# Mutating a minibinder against UrtE

UrtE is the ATPase component of a bacterial ABC transporter that imports urea. The site considered here spans loops, helices and strands, and mixes hydrophobic side chains with charged ones.

Target sequence: MTRVDHYPLARTAVDADWMLRIRGLNVYYGESHILRDIDLSVPPGKMVCLIGRNGVGKTTLLKTVIGLIKPRSGQLDCQGESLLPLRPDQRAKLGIGYVPQGREIIPRLTVKENLLLGLEARPRQRAKQEISEEIFELFPILKKMLHRMGGDLSGGQQQQLAIARALMGEPKLLLLDEPTEGIQPSIILEIEAAVRRIIAARGISVLLVEQHLHFVREADWYYAMQKGGIVASGPTSDLSQEVIQRFLAV

The binder was a 65-residue protein with two helices.

Starting sequence: MTEEEKLKEDKKDAEEFLESFLKRLNIIVGRMEERGASDEEIALEAKKQFKQFLAMLAEYFPRSN

Here is the predicted structure of the unmutated complex.
């Protein structure tokens, strides 16, 4: 495949009309060429998923977008502004939120204290240090457990806390790295519903790294990664049995 | 950009990362102290935070070829 298909924007669309636009991105770890000529774009207000087997470079791509990994070459733009010269904290201020696979909640802080740490990433700082009621509508259990230590939550509840903390930063683009891994099915459904609701309510864009078909089908567009490159893409309504069997854990 | 200019920019980035990390660490430690966490518990969390910080720096400043 010499050309990667992207979500269909208007023919007059310019780079600034994409929430995220990645073109010709190459990333190395030492001598290892991990990401190979990546083309991937996220439209505003939509969810795009990145699928593929473990170890093909999905997490490396997310870390490159948030600024933890510097690419060797390529373009990486958010709403028309290059991310390449920006540090991770500056990218967060542009509205890029990240939920890593490891959750990384702070177990010795309460649920409330974990959530309030998320405010540091806000694009515009306000004097009030408050938790929006929207967060509690998305994740009611967090309100019930607001004063519990983060470490006392179940793994599924910690995942909800990690996502809620990222949302406290008021992201325009939210990056989710396998948010349902190791989570019981009822909590997975709650996470899926919350992500759909926040997209609808705030118009945020989401780049989802996932392997579970149910959540992947909730996205608007997919990119399939193999050996550090994009080898297939299309609307998730067109997911073929071949793509499912090759790139998803069914 | 010259090698000297790249080094100067990397030092600036590293200094800003350290400052941001120390601010975040002070918030975490301060909350733990406020709730009466032991010195040992605080040290273990601080060590975990510092290990995560060093891992981030190693990814940000890898040896390139």
């Amino acid at each position: 495949m010499t050309r990667v298909d992207h979500y269909p924007l208007a023919r007059t669309a310019v780079d600034a009309d994409w929430m995220l636009r990645i073109r010709g991105l190459n990333v190395y770890y030492g001598e290892s060429h991990i990401l190979r000529d990546i083309d991937l774009s996220v439209p505003p207000g939509k969810m795009v998923c990145l699928i593929g087997r473990n170890g093909v470079g999905k997490t490396t791509l997310l870390k490159t977008v948030i600024g933890l990994i510097k690419p060797r070459s390529g373009q990486l733009d958010c709403q028309g502004e290059s991310l390449l010269p920006l540090r991770p904290d500056q990218r967060a201020k542009l509205g890029i939120g990240y939920v890593p696979q490891g959750r990384e909640i702070i177990p010795r802080l309460t649920v409330k204290e974990n959530l309030l740490l998320g405010l540091e990433a806000r694009p515009r700082q306000r004097a009030k240090q408050e938790i929006s009621e929207e967060i509690f509508e998305l994740f009611p259990i967090l309100k019930k457990m607001l004063h519990r230590m983060g470490g006392d939550l179940s793994g599924g509840q910690q995942q909800q806390l990690a996502i809620a903390r990222a949302l406290m930063g008021e992201p325009k683009l939210l990056l989710l790295d396998e948010p349902t891994e190791g989570i019981q099915p009822s909590i997975i459904l709650e996470i899926e519903a919350a992500v759909r609701r926040i997209i609808a309510a705030r118009g945020i864009s989401v780049l989802l790294v996932e392997q579970h078909l149910h959540f992947v089908r909730e996205a608007d567009w997919y990119y399939a990664m193999q050996k550090g490159g994009i080898v297939a893409s299309g609307p998730t309504s067109d997911l073929s049995q071949e793509v499912i069997q090759r790139f998803l854990a069914v | 950009m010259t090698e000297e200019e790249k080094l100067k920019e990397d030092k600036k980035d590293a200094e800003e990362f350290l400052e941001s990390f120390l601010k975040r660490l002070n918030i975490i430690v301060g909350r733990m102290e406020e709730r009466g966490a032991s010195d040992e518990e605080i040290a273990l969390e601080a060590k975990k935070q510092f290990k995560q910080f060093l891992a981030m720096l190693a990814e940000y400043f890898p040896r390139s070829n």

All structures and binding effects described here came from computation, and none was measured. Each variant was made from the template, meaning the best design up to that point, and compared with it. Mutated residues always belong to the binder.

## Phe17 to His

Changing Phe17 to His in helix 1 decreased predicted affinity. The phenyl ring had rested against target Arg87 and Pro88, and a smaller, more polar ring may have suited that surface less well. The variant could not be placed reliably on the target, so its contacts were unknown. The starting design remained the template.

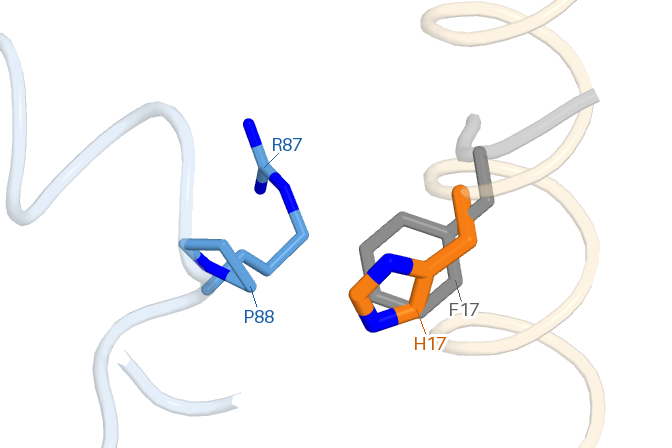
Phe17 to His beside target Arg87 and Pro88, with the old side chain in gray, the new one in orange and target residues in blue. Throughout, dashed lines are the polar contacts of just the one model drawn; the text counts only contacts that most of the models share.

## Arg35 to Asn

Replacing Arg35 with Asn in helix 1 increased predicted affinity. Arginine had formed a salt bridge with target Glu113, hydrogen-bonded to the Arg108 backbone and touched Thr110 and Met149. Asparagine kept the backbone bond and the Met149 contact, hydrogen-bonded to Glu113, and added a bond from its own backbone to Arg108.

Elsewhere, binder Arg24 no longer lay near the like charge of target Arg165, so the benefit may not have been purely local. This variant became the template.

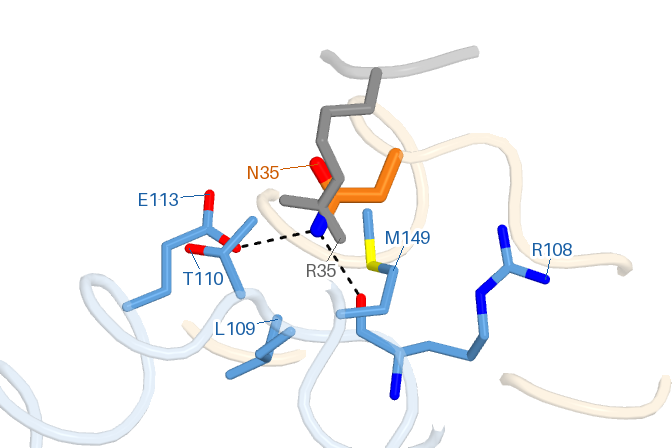
Arg35 to Asn among target Arg108, Thr110, Glu113 and Met149.

## Phe17 to Trp, Asn35 to Trp and Glu45 to Ile

Together, Phe17 to Trp, Asn35 to Trp and Glu45 to Ile decreased predicted affinity sharply. In the template, Phe17 had touched target Arg87 and Asp89, Asn35 had made its hydrogen bonds, and Glu45, in helix 2, had lain against target Ile106. No dependable complex emerged. Two bulky indole rings may have been hard to accommodate, but no single mutation could be blamed.

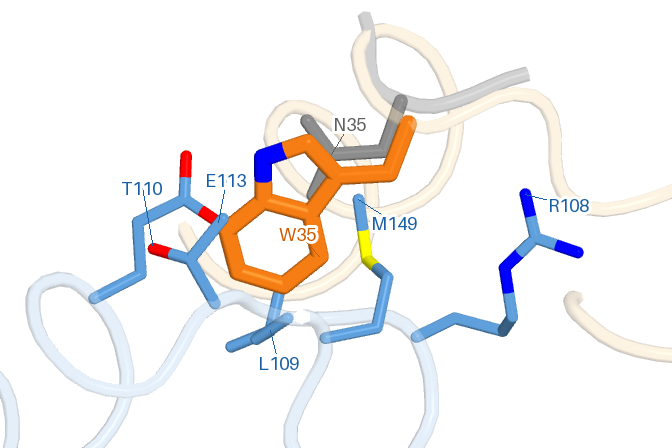
Asn35 to Trp, overlaid on the template's pose, near target Arg108, Glu113 and Met149.

## Glu41 to Arg

With Glu41 changed to Arg in helix 2, predicted affinity decreased greatly. The glutamate had formed a salt bridge with target Arg108. Reversing its charge probably turned attraction into repulsion, although the variant's placement was too uncertain to show this.

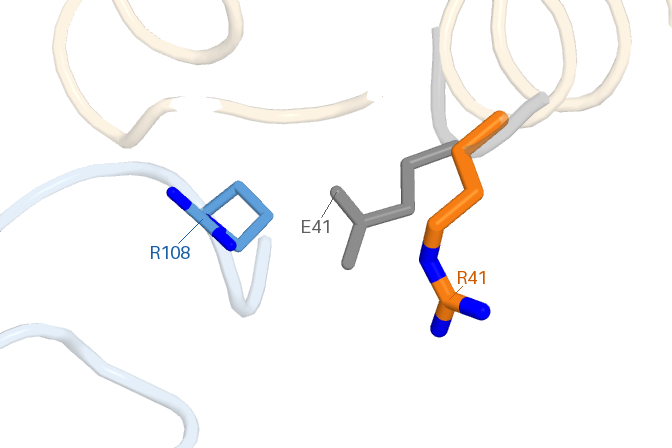
Glu41 to Arg beside target Arg108.

## Met32 to Tyr and Tyr60 to Ser

Met32 to Tyr with Tyr60 to Ser produced a large decrease in predicted affinity. Met32, in helix 1, had leaned on target Arg108. Tyr60, in helix 2, had nestled against target Gly67, Leu86, Arg87 and Pro88, hydrogen-bonding to Arg91 and the backbones of Gly67 and Leu86. Serine retains a hydroxyl but lacks the ring's reach and surface. That loss was a plausible cause, but the mutations were not separated and no trustworthy binding mode was found.

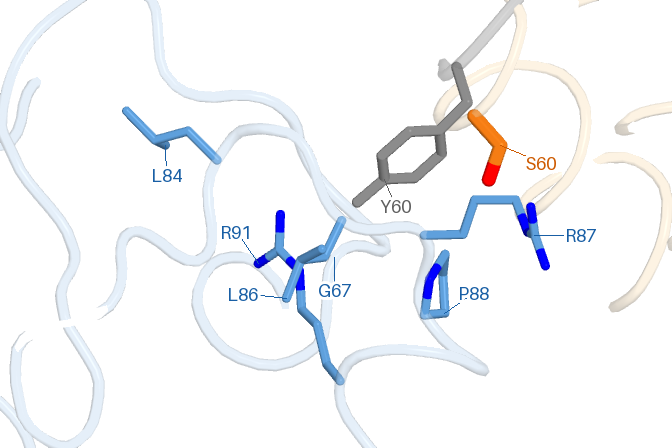
Tyr60 to Ser near target Gly67, Leu86, Arg87, Pro88 and Arg91.

## Arg24 to Lys and Asn35 to Arg

Pairing Arg24 to Lys with Asn35 to Arg decreased predicted affinity steeply. Arg24, in helix 1, had formed a salt bridge with target Glu120 in this template. Lysine keeps the charge but is shorter and offers fewer hydrogen bonds, while Arg35 undid the earlier favorable mutation. Either could have contributed, and the complex was too poorly defined to say more. The Asn35 template was kept.

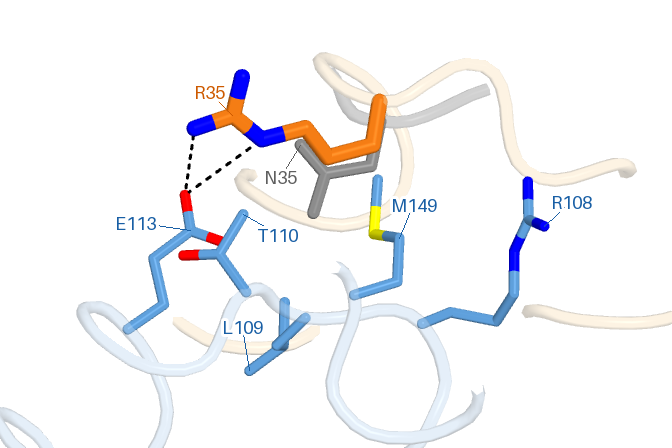
Asn35 to Arg near target Arg108, Glu113 and Met149.

## Arg31 to Met

Mutating Arg31 to Met in helix 1 increased predicted affinity greatly. Arginine had contacted target Leu109 and Glu113 without forming a salt bridge. Methionine kept both contacts and also reached Leu117. A flexible, nonpolar chain probably suited these leucines better than a charged group, which is costly to remove from water. Binder Asp10 also gained a salt bridge with target Lys70. Met31 was carried forward.

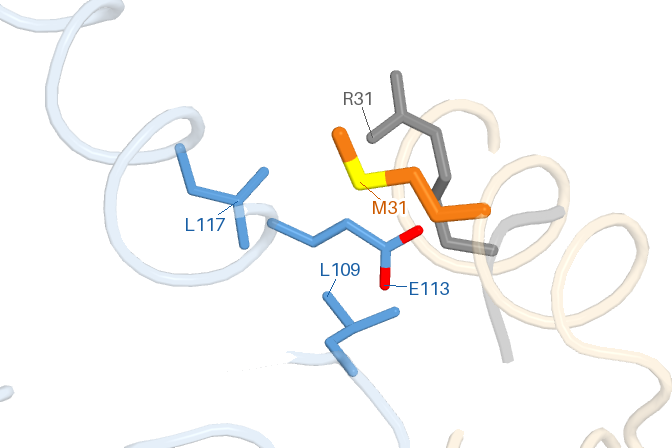
Arg31 to Met against target Leu109, Glu113 and Leu117.

## Glu16 to Asp, Asn35 to Arg and Arg63 to Phe

When Glu16 to Asp, Asn35 to Arg and Arg63 to Phe were combined, predicted affinity increased. Asp16, in helix 1, touched target Arg87 as glutamate had. Arg35 regained its salt bridge with target Glu113, while position 63, in helix 2, made no consistent contact before or after. Binder Ile27 gained contacts with target Leu117 and Glu120.

The contacts did not single out a cause, especially as Asn had earlier outperformed Arg at position 35. All three mutations entered the template.

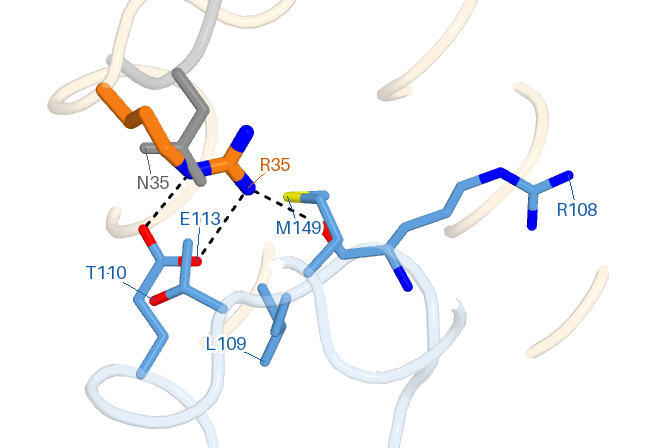
Asn35 to Arg among target Arg108, Glu113 and Met149.

## Ile28 to Ala, Glu45 to Ala and Glu59 to Asp

Shortening three side chains, Ile28 to Ala, Glu45 to Ala and Glu59 to Asp, strongly decreased predicted affinity. Ile28, in helix 1, had spanned target Ile106, Leu109 and Leu117, whereas alanine reached only Leu109. Ala45 lost the salt bridge that Glu45 made with target Arg108 in this template. Asp59, in helix 2, kept the bridge to target Lys63 but lost contact with Ile69. Reduced hydrophobic packing and the missing charge pair may both have mattered.

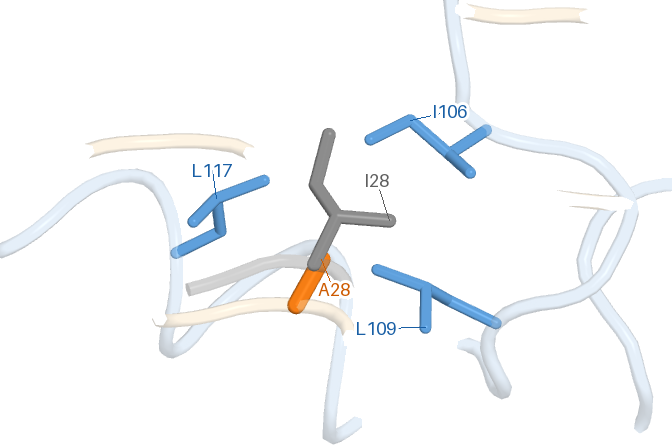
Ile28 to Ala facing target Ile106, Leu109 and Leu117.

## Arg24 to Val

Arg24 to Val decreased predicted affinity. In this template, arginine had sat close to target Arg165, so removing its charge might have seemed helpful. Valine, however, only grazed target Leu117, and binder Glu9 lost a salt bridge with target Lys70. The local contacts did not clearly explain the decrease.

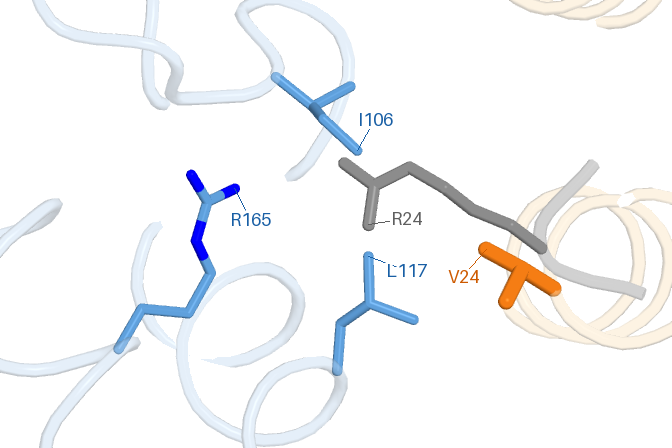
Arg24 to Val near target Ile106, Leu117 and Arg165.

## Phe17 to Tyr and Tyr60 to Ser

The variant carrying Phe17 to Tyr and Tyr60 to Ser showed decreased predicted affinity. Tyr17 kept the contact with target Pro88 and added a hydrogen bond to the Gly67 backbone. Tyr60 had lain across target Leu68, Ile69 and Lys70, whereas serine made only a hydrogen bond to the Leu68 backbone. The new bonds apparently did not repay the lost packing. Both variants containing Ser60 fared worse, though neither tested it alone.

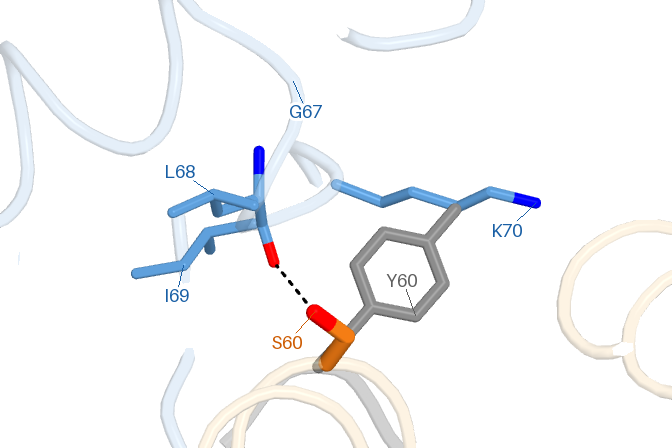
Tyr60 to Ser beside target Gly67, Leu68, Ile69 and Lys70.

## Met31 to Asn

After Met31 was changed to Asn, predicted affinity decreased sharply. Methionine had touched target Leu109, Glu113 and Leu116, and the shorter, polar asparagine retained only Glu113. This single mutation supported the inference that position 31 needed nonpolar contact with the leucines.

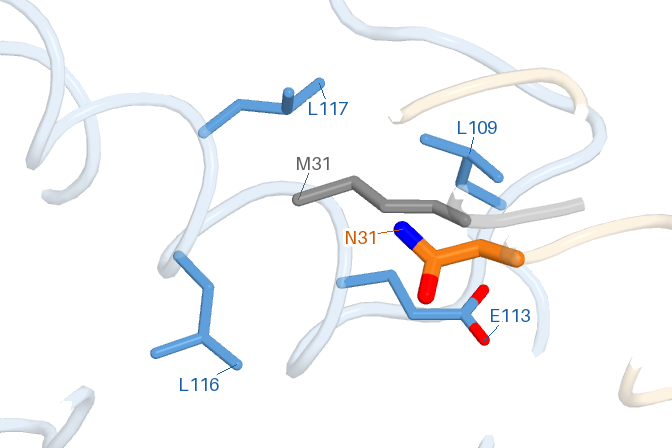
Met31 to Asn among target Leu109, Glu113, Leu116 and Leu117.

## Arg24 to Asp and Met31 to Tyr

Arg24 to Asp plus Met31 to Tyr brought a large decrease in predicted affinity. Aspartate removed the like-charge pairing with target Arg165 but found no lasting partner. Tyrosine kept contact with target Leu109 and Glu113 and lost Leu116, perhaps because a rigid ring could not follow the surface as methionine had. The template stayed unchanged.

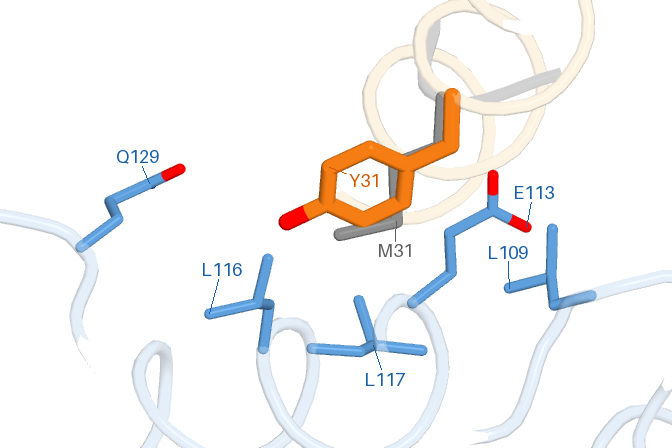
Met31 to Tyr near target Leu109, Glu113, Leu116 and Leu117.

## Ser20 to Ile and Pro62 to Ala

With Ser20 to Ile and Pro62 to Ala, predicted affinity increased. In helix 1, serine had only brushed target Asp89, while isoleucine rested on both Arg87 and Asp89. Near the end of helix 2, proline had scarcely met target Gly30. Alanine formed a backbone-to-backbone hydrogen bond with it and touched target Tyr29.

Binder Phe63 also settled against target Val27 and Tyr29, and binder Glu19 gained a salt bridge with target Arg87. Replacing proline restores a backbone NH and relaxes the chain's geometry, which may have helped, but either mutation could have driven the gain. Both were carried forward.

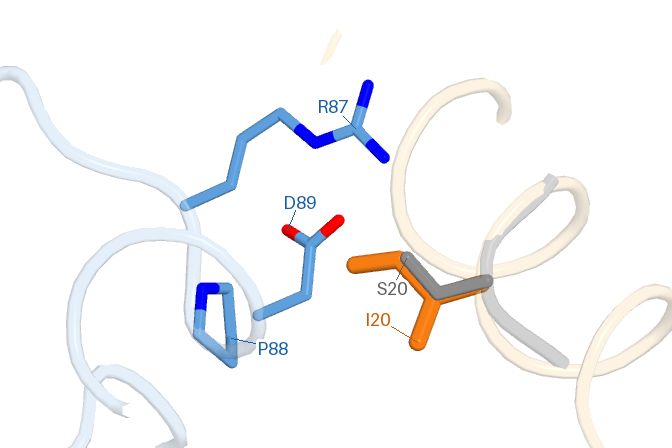
Ser20 to Ile beside target Arg87, Pro88 and Asp89.

## Arg35 to His, Glu45 to Tyr and Phe63 to His

Introducing Arg35 to His, Glu45 to Tyr and Phe63 to His decreased predicted affinity greatly. His35 replaced the salt bridge to target Glu113 with a hydrogen bond and lost the bond to the Arg108 backbone. Tyr45 exchanged the salt bridge to target Arg108 for contact with Ile106. His63 stayed on target Val27, Tyr29 and Ile69, losing Thr60 but bonding to the Tyr28 backbone. The lost salt bridges offered a likely, though unisolated, explanation.

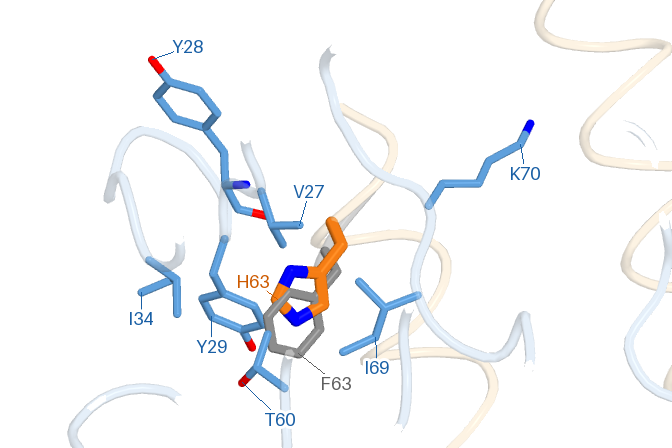
Phe63 to His among target Val27, Tyr28, Tyr29, Thr60 and Ile69.

## The resulting design

The best design was the variant that added Ser20 to Ile and Pro62 to Ala. It also carried Glu16 to Asp, Arg31 to Met and Arg63 to Phe, with position 35 back at Arg. Its interface was modelled with confidence, and its predicted affinity was far above that of the start.

Final sequence: MTEEEKLKEDKKDAEDFLEIFLKRLNIIVGMMEERGASDEEIALEAKKQFKQFLAMLAEYFAFSN

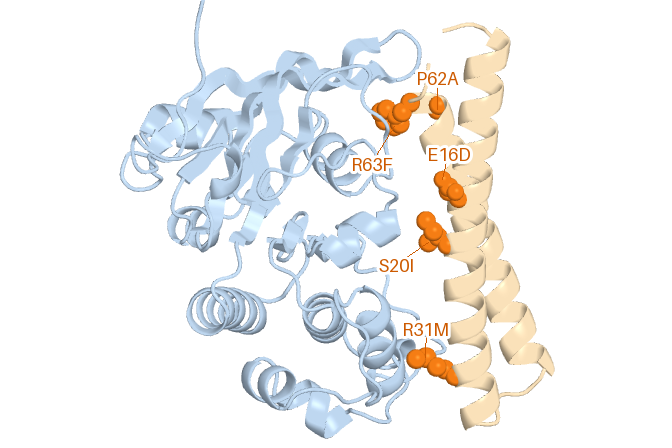
The whole final complex, with the target in pale blue, the binder in pale orange and side chains that differ from the start as orange spheres.

## What UrtE wants from a binder

The predictions favored nonpolar side chains at binder Ile27, Ile28 and Met31, covering target Ile106, Leu109, Leu116 and Leu117. The evidence was clearest at position 31, where Met far outperformed both Arg and Asn.

Around that patch, they favored acidic residues at binder positions 41 and 45, near target Arg108, and Arg or Asn at 35 to engage target Glu113 and the Arg108 backbone. Farther along, binder Phe17 and Ile20 covered target Arg87 to Asp89, binder Tyr60 covered target Leu68 to Lys70, and binder Ala62 and Phe63 met target Tyr29. Many of these preferences rested on combined mutations and were therefore less certain.

The predictions argued against a positive charge at 41, His at 17, polar residues at 31 and, more tentatively, small side chains at 28 and 60. They also favored keeping binder Arg24 despite its positively charged neighbor on the target, since every variant that replaced it had lower predicted affinity.